The target was the co-chaperonin GroES.

Target sequence: MNIKPLADRVLILPAPAEEKTIGGIIIPDTAKEKPLKGEVVAVGHGTKDEEMVLKVGDTVLYGKYAGTELEVEGTKYLIMRQSDVLAILG

Starting nanobody, numbered sequentially like the target: QVQLQESGGGLVQAGGSLRLSCAVSGITVSEAAMYWYRQAPGKQRELVAIILKFGHIIYADSAKGRFTISRDNTKNTVYLQMDNLKPEDTAVYYCNAYRGFSEYWGQGTQVTVSS

All structures and outcomes described here were predicted computationally, and none was tested by experiment.

The first step introduced F54W/I58Y/F101H, with a favorable predicted effect on binding. In the binder's CDR2, Phe54 had rested against target Ala15, Pro16, Lys37, Gly38 and Glu39. The larger tryptophan kept these contacts and the backbone hydrogen bond to Glu39, and also reached Pro14 and Glu19. Tyr58 met target Asn2, whereas isoleucine had only grazed target Val41. In CDR3, His101 retained target Ile88 but lost Gly90, and elsewhere binder Lys53 gained contact with target Thr59. Broader aromatic coverage may explain the gain, although no mutation was isolated. This variant became the reference, the best design so far and the basis for further mutation.

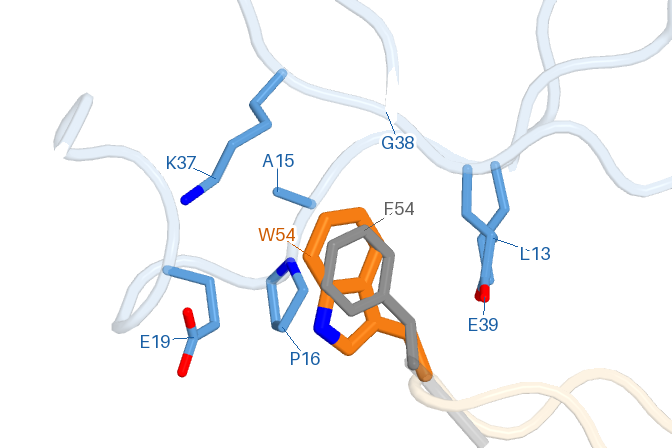
F54W is shown with the old side chain in gray, the new one in orange and target residues, including Ala15, Pro16, Glu19 and Glu39, in blue. These views use one predicted model apiece and draw its polar contacts as dashes; some don't hold up in repeat predictions, and the text doesn't count them.

With A33M/Y98Q, the predicted affinity fell sharply. The variant could not be placed reliably on the target and was discarded. In the reference, Ala33 of CDR1 lay just within reach of target Gly57, while Tyr98 of CDR3 covered target Lys55, Gly57 and Asp58 and hydrogen-bonded to Asp58. Methionine may have crowded a narrow space, or glutamine may have been a poor substitute for the flat ring.

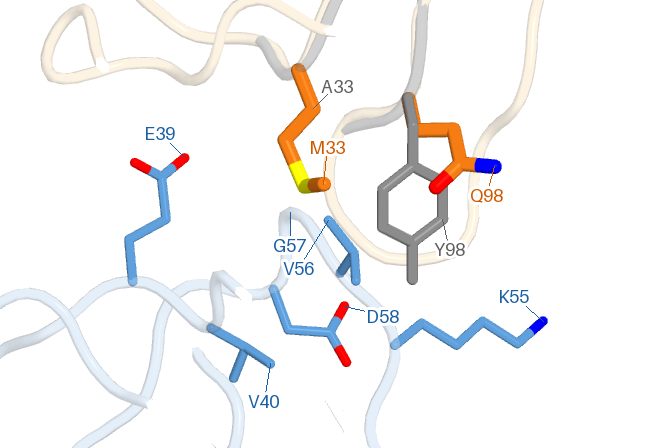
A33M/Y98Q is superposed on the reference pose, near target Lys55, Val56, Gly57 and Asp58.

The computed verdict on W54S/H56M was greatly reduced binding, again without a dependable pose. Serine removed the ring that had spanned target residues 14–16 and 37–39. Binder His56 had leaned on target Val41 and Tyr77 and formed a hydrogen bond with the latter, which methionine is poorly equipped to replace. Either loss could have mattered, and neither mutation was kept.

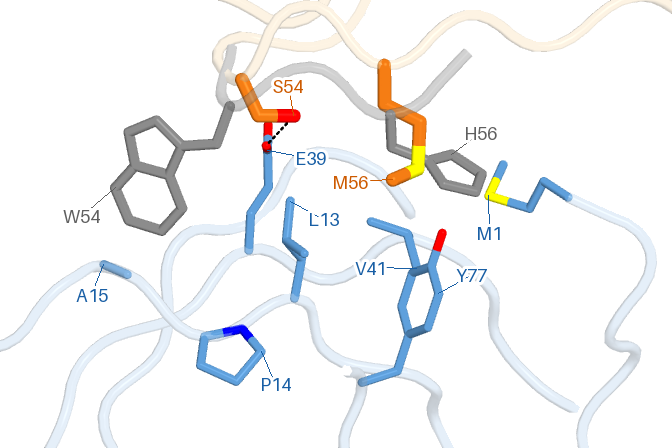
W54S/H56M is shown with target Pro14, Ala15, Glu39, Val41 and Tyr77.

The binder bearing H101Q was predicted to engage the target more tightly than the reference, and replaced it. Histidine and glutamine both lay against target Ile88, so the contacts did not explain the improvement. The result did show that this CDR3 position could do without a ring.

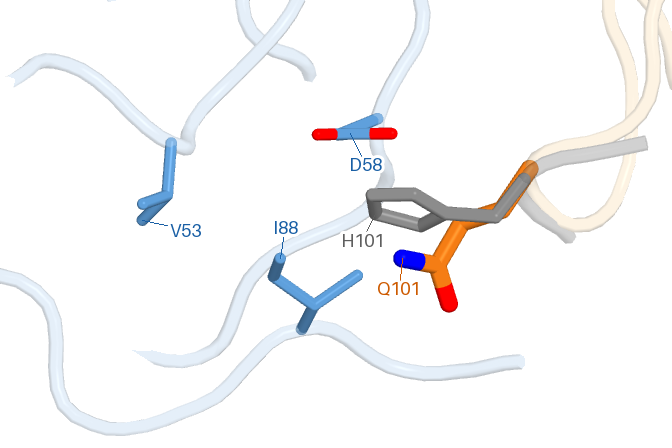
H101Q is shown with target Val53, Asp58 and Ile88.

As for W54F/Y58I/E103D, the modelled binder ended up binding worse and was set aside. Phe54 held on to target Ala15, Pro16, Gly38 and Glu39 but gave up Pro14, Glu19 and Lys37. Ile58 left target Asn2 for a marginal contact with Val41, and binder residue 103 made no consistent contact as either acid. Two of these mutations reversed changes from the first step, which supported the value of Trp54 and Tyr58 as a pair without separating them.

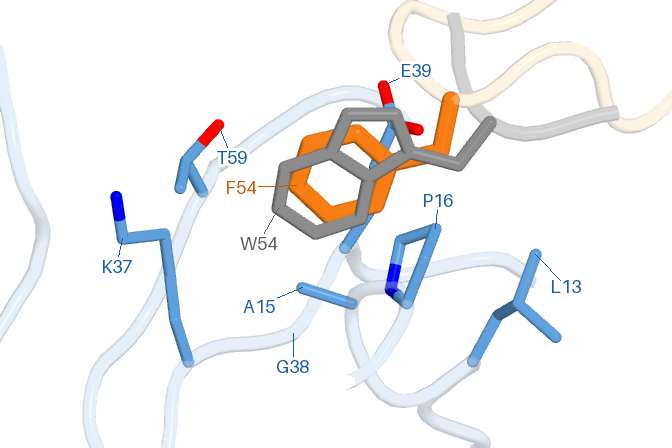
W54F is shown with target Ala15, Pro16, Lys37, Gly38 and Glu39.

Y35F/S102V had a favorable effect on computed binding and was carried forward. In CDR1, Tyr35 had hydrogen-bonded to the backbone of target Val56, whereas phenylalanine made a nonpolar contact with the same residue. Position 102 of the binder had no lasting contact before or after. A plain ring may have suited the valine better than a hydroxyl that had to shed water on binding, but an indirect contribution from Val102 could not be excluded.

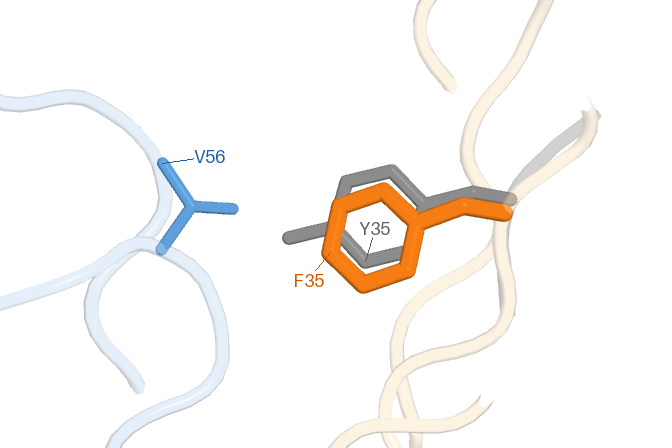
Y35F is shown beside target Val56.

With Y98S, the predicted affinity declined. The tyrosine had lain along target Lys55, Val56, Gly57 and Asp58, with a hydrogen bond to Asp58, and the short serine maintained none of this. Binder Gln101 formed new hydrogen bonds to Asp58 and the backbone of target Val53, and binder Ala33 settled against Gly57. However, binder Lys53 lost its packing with target Glu39, and Tyr58 lost Asn2. The new contacts apparently did not compensate, and Tyr98 was retained.

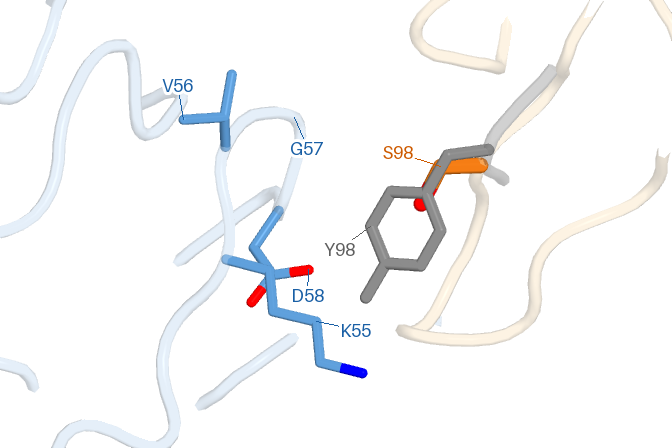
Y98S is shown with target Lys55, Val56, Gly57 and Asp58.

For L52F/K53Y, the prediction was much weaker binding. Phe52 preserved the leucine's contacts with target Glu39, Val41 and Val56 and added Gly57. Tyr53 kept the backbone hydrogen bond to Glu39, but lost the lysine's packing against Glu39 and Thr59 and its hydrogen bond to Thr59. Binder Trp54 now touched Thr59, and His56 exchanged target Val41 for Leu13. The added bulk may have displaced CDR2, and a positive charge beside the acidic Glu39 was also lost. The reference stood.

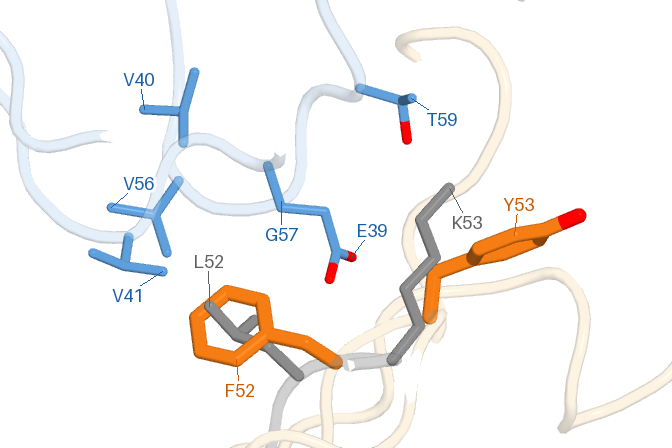
L52F/K53Y is shown with target Glu39, Val41, Val56, Gly57 and Thr59.

The binder carrying L52P/Y98R was expected to hold the target far less tightly than the reference. It yielded no trustworthy pose and was dropped. Proline, which restricts the backbone and lacks an amide hydrogen, may have distorted CDR2 where leucine had met target Glu39, Val41 and Val56. Arginine could in principle pair with target Asp58, but it removed the aromatic ring and brought a positive charge near target Lys55.

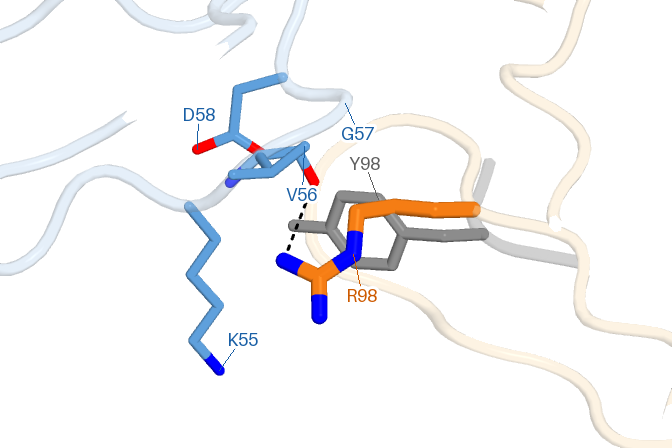
Y98R is shown with target Lys55, Val56, Gly57 and Asp58.

After L52V/I57L/G100M, the binder was predicted to bind better, and this variant became the reference. The smaller Val52 stayed against target Glu39 and Val41 but released Val56, which binder Ile50 now contacted. Met100 rested on the target's terminal Gly90, which glycine had hardly reached, while binder residue 57 remained without a stable contact. Either the repacking around Val56 or the longer CDR3 side chain could have been responsible.

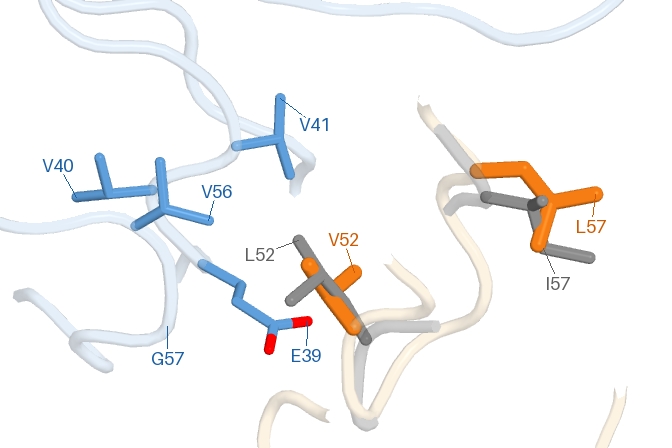
L52V/I57L is shown with target Glu39, Val41 and Val56.

The computed effect of W54T was strongly unfavorable, and tryptophan was kept. Threonine preserved the backbone hydrogen bond to target Glu39 and added another to that residue, while binder Lys53 gained one to the backbone of target Gly57. All of the ring's packing, from Pro14, Ala15, Pro16 and Glu19 to Lys37, Gly38 and Glu39, nevertheless disappeared. As a single mutation, this gave the clearest evidence that the patch favored a broad side chain over extra hydrogen bonds.

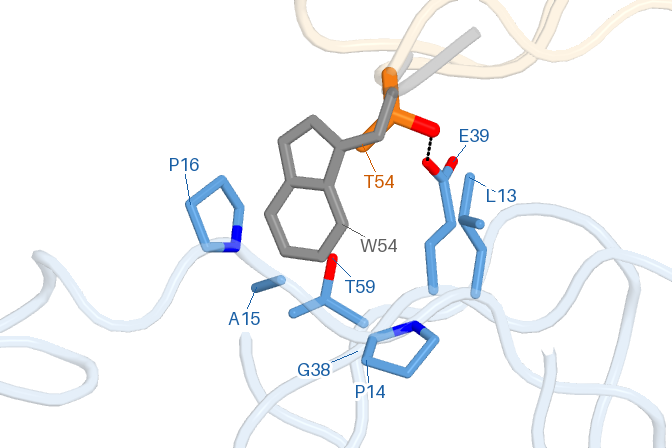
W54T is shown with target Pro14, Ala15, Pro16, Gly38 and Glu39.

With K53Q/W54D/Y59F, the modelled affinity dropped steeply, and the variant, which had no well-defined pose, was rejected. Binder Lys53 had lain against target Glu39 and hydrogen-bonded to Thr59. Neutralizing it while replacing Trp54 with aspartate removed the large ring and probably set up repulsion with Glu39. Binder Tyr59 had bonded to target Asn2 through its backbone, so its hydroxyl seemed the least likely cause.

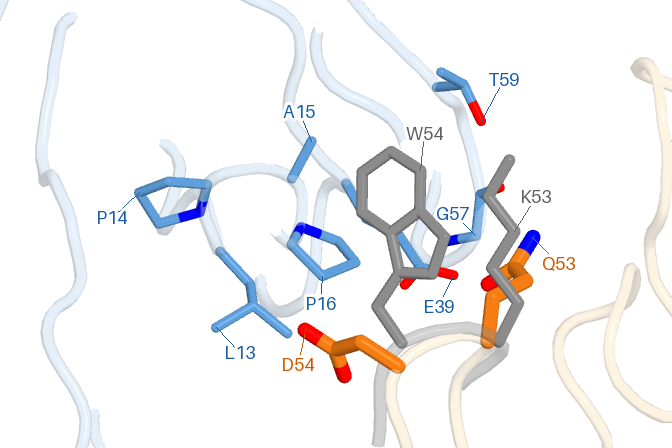
K53Q/W54D is superposed on the reference pose, near target Pro14, Pro16, Glu39 and Thr59.

The verdict on Y58N/Y98F was a large predicted loss of binding, which left the reference in place. Binder Asn58 hydrogen-bonded to target Asn2 where the tyrosine had packed against it. Phe98 still covered target residues 55–58 but, lacking a hydroxyl, could not bond to Asp58. Binder Ile50 also lost target Val56, and Trp54 lost Glu19. The missing hydroxyl was a plausible cause, but so was the missing ring at binder position 58.

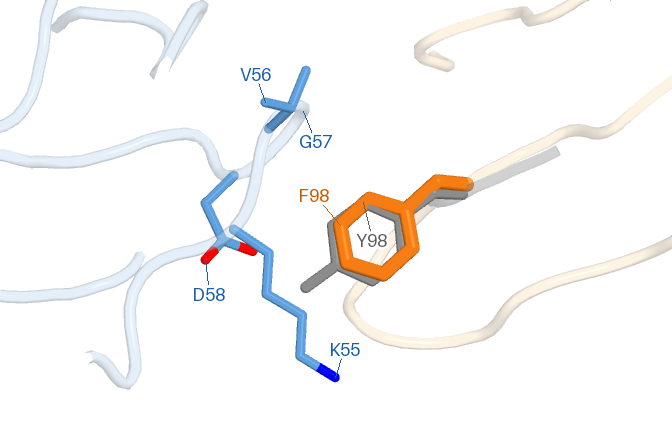
Y98F is shown with target Lys55, Val56, Gly57 and Asp58.

The binder with I50Y was predicted to engage the target more tightly than the reference. Tyrosine kept the isoleucine's contact with target Val56 and added a hydrogen bond to the backbone of target Val41. Its ring apparently supplied nonpolar surface while reaching a polar group that isoleucine could not satisfy. The mutation was adopted.

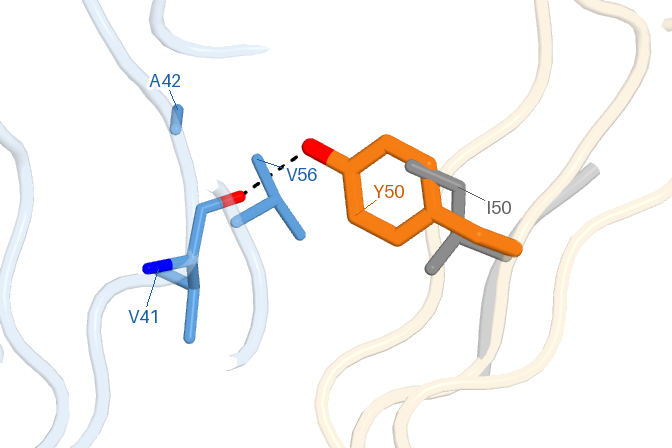
I50Y is shown with target Val41, Ala42 and Val56.

As for Y50Q/V52P/K53S, predicted binding ended up far worse, and no credible pose emerged. The mutations removed the binder's ring against target Val56, put proline at the position facing Glu39 and Val41, and shortened the side chain that had reached Thr59. Both variants with Pro52 thus fared badly, although each carried other disruptive changes. None of these mutations was retained.

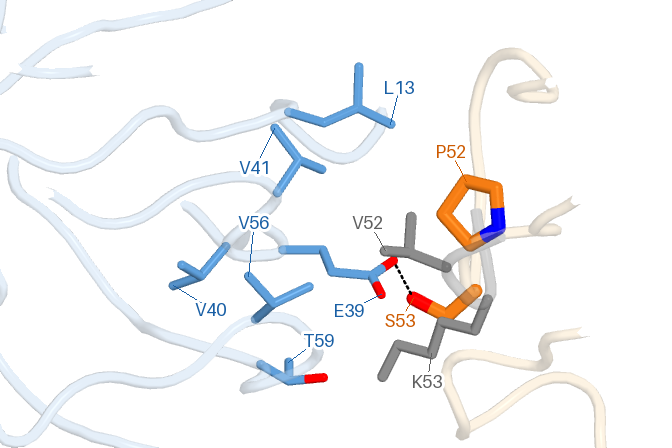
V52P/K53S is shown with target Glu39, Val41, Val56 and Thr59.

Q101E had essentially no effect on computed binding, and glutamine remained in the reference. The similarly shaped glutamate lay against target Ile88 just as glutamine had. This suggested that the contact depended little on whether the side chain ended in an amide or an acid.

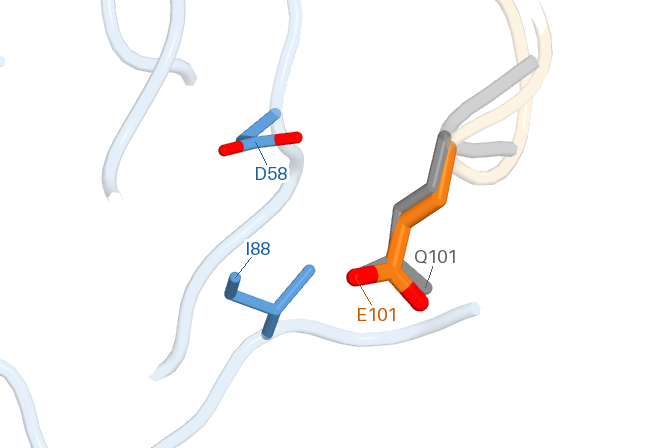
Q101E is shown with target Asp58 and Ile88.

With Y50I/V52D/W54S, the expected affinity fell a long way, and the variant was discarded with its position on the target unresolved. Ile50 could not supply the hydrogen bond to target Val41, Asp52 put a negative charge at a position between Val41 and the acidic Glu39, and Ser54 removed the tryptophan's broad surface. Each change was plausibly harmful, but their shares could not be separated.

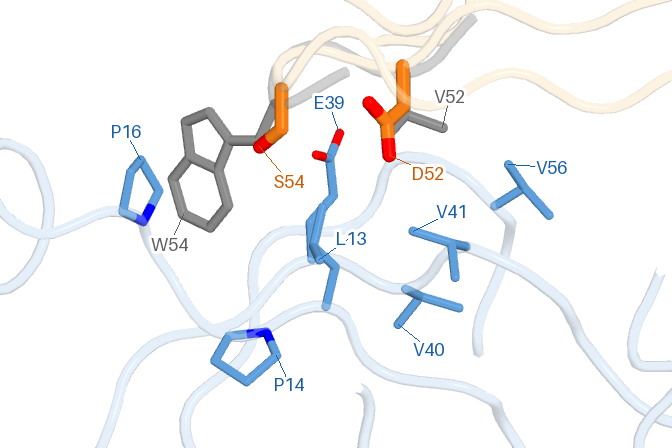
V52D/W54S is superposed on the reference pose, near target Pro14, Pro16, Glu39 and Val41.

The prediction for Y58V was greatly reduced binding, and the tyrosine stayed. Valine touched target Met1 instead of Asn2, and the disturbance spread through CDR2. Binder Tyr50 traded its hydrogen bond to the backbone of target Val41 for bonds to Glu39 and the backbone of Val40. Binder Val52 exchanged Val41 for target Leu13, and Lys53 no longer packed against Glu39. Despite its modest direct contact, Tyr58 therefore appeared to help keep the loop in register.

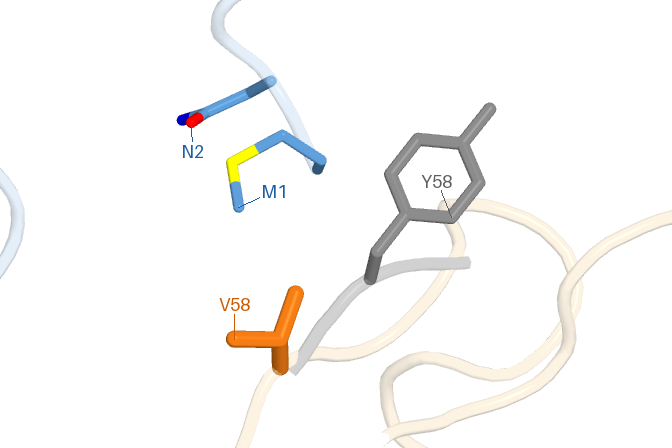
Y58V is shown with target Met1 and Asn2.

The best design overall was the reference established by I50Y. It carried Y35F/I50Y/L52V/F54W/I57L/I58Y/G100M/F101Q/S102V and was predicted to bind far better than the starting nanobody, with a confidently modelled interface.

Final sequence: QVQLQESGGGLVQAGGSLRLSCAVSGITVSEAAMFWYRQAPGKQRELVAYIVKWGHLYYADSAKGRFTISRDNTKNTVYLQMDNLKPEDTAVYYCNAYRMQVEYWGQGTQVTVSS

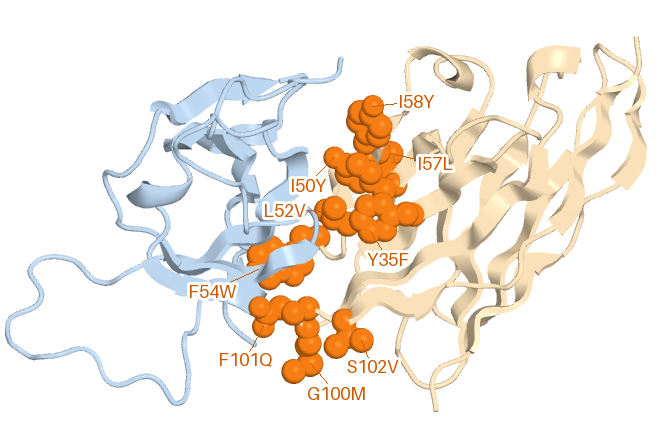
The final complex is shown with the target in pale blue, the binder in pale orange and the side chains that differ from the start as orange spheres.

Overall, the predictions favored an interface carried by CDR2 and by Tyr98 of CDR3. Binder position 54 called for a large aromatic side chain, with tryptophan covering the most of the target patch around Pro16 and Gly38. Tyr98 supplied both a ring along target residues 55–58 and a hydrogen bond to Asp58. Tyrosine was also preferred at binder position 50, bridging target Val56 and the Val41 backbone, and at position 58, beside target Asn2.

Around these, the favored designs had a compact aliphatic residue at binder position 52, Lys53 beside target Glu39 and Thr59, and His56 against target Tyr77. Phe35 and Met100 added packing against target Val56 and Gly90, respectively. All of these positions were varied only in combination, so their preferences were less certain. Binder position 101 accepted glutamine or glutamate about equally.

The predictions argued against small side chains at binder positions 54, 58 and 98, even where new hydrogen bonds appeared. More tentatively, they disfavored proline or added bulk at position 52, acidic residues facing target Glu39, and the loss of Lys53 or the Tyr98 hydroxyl.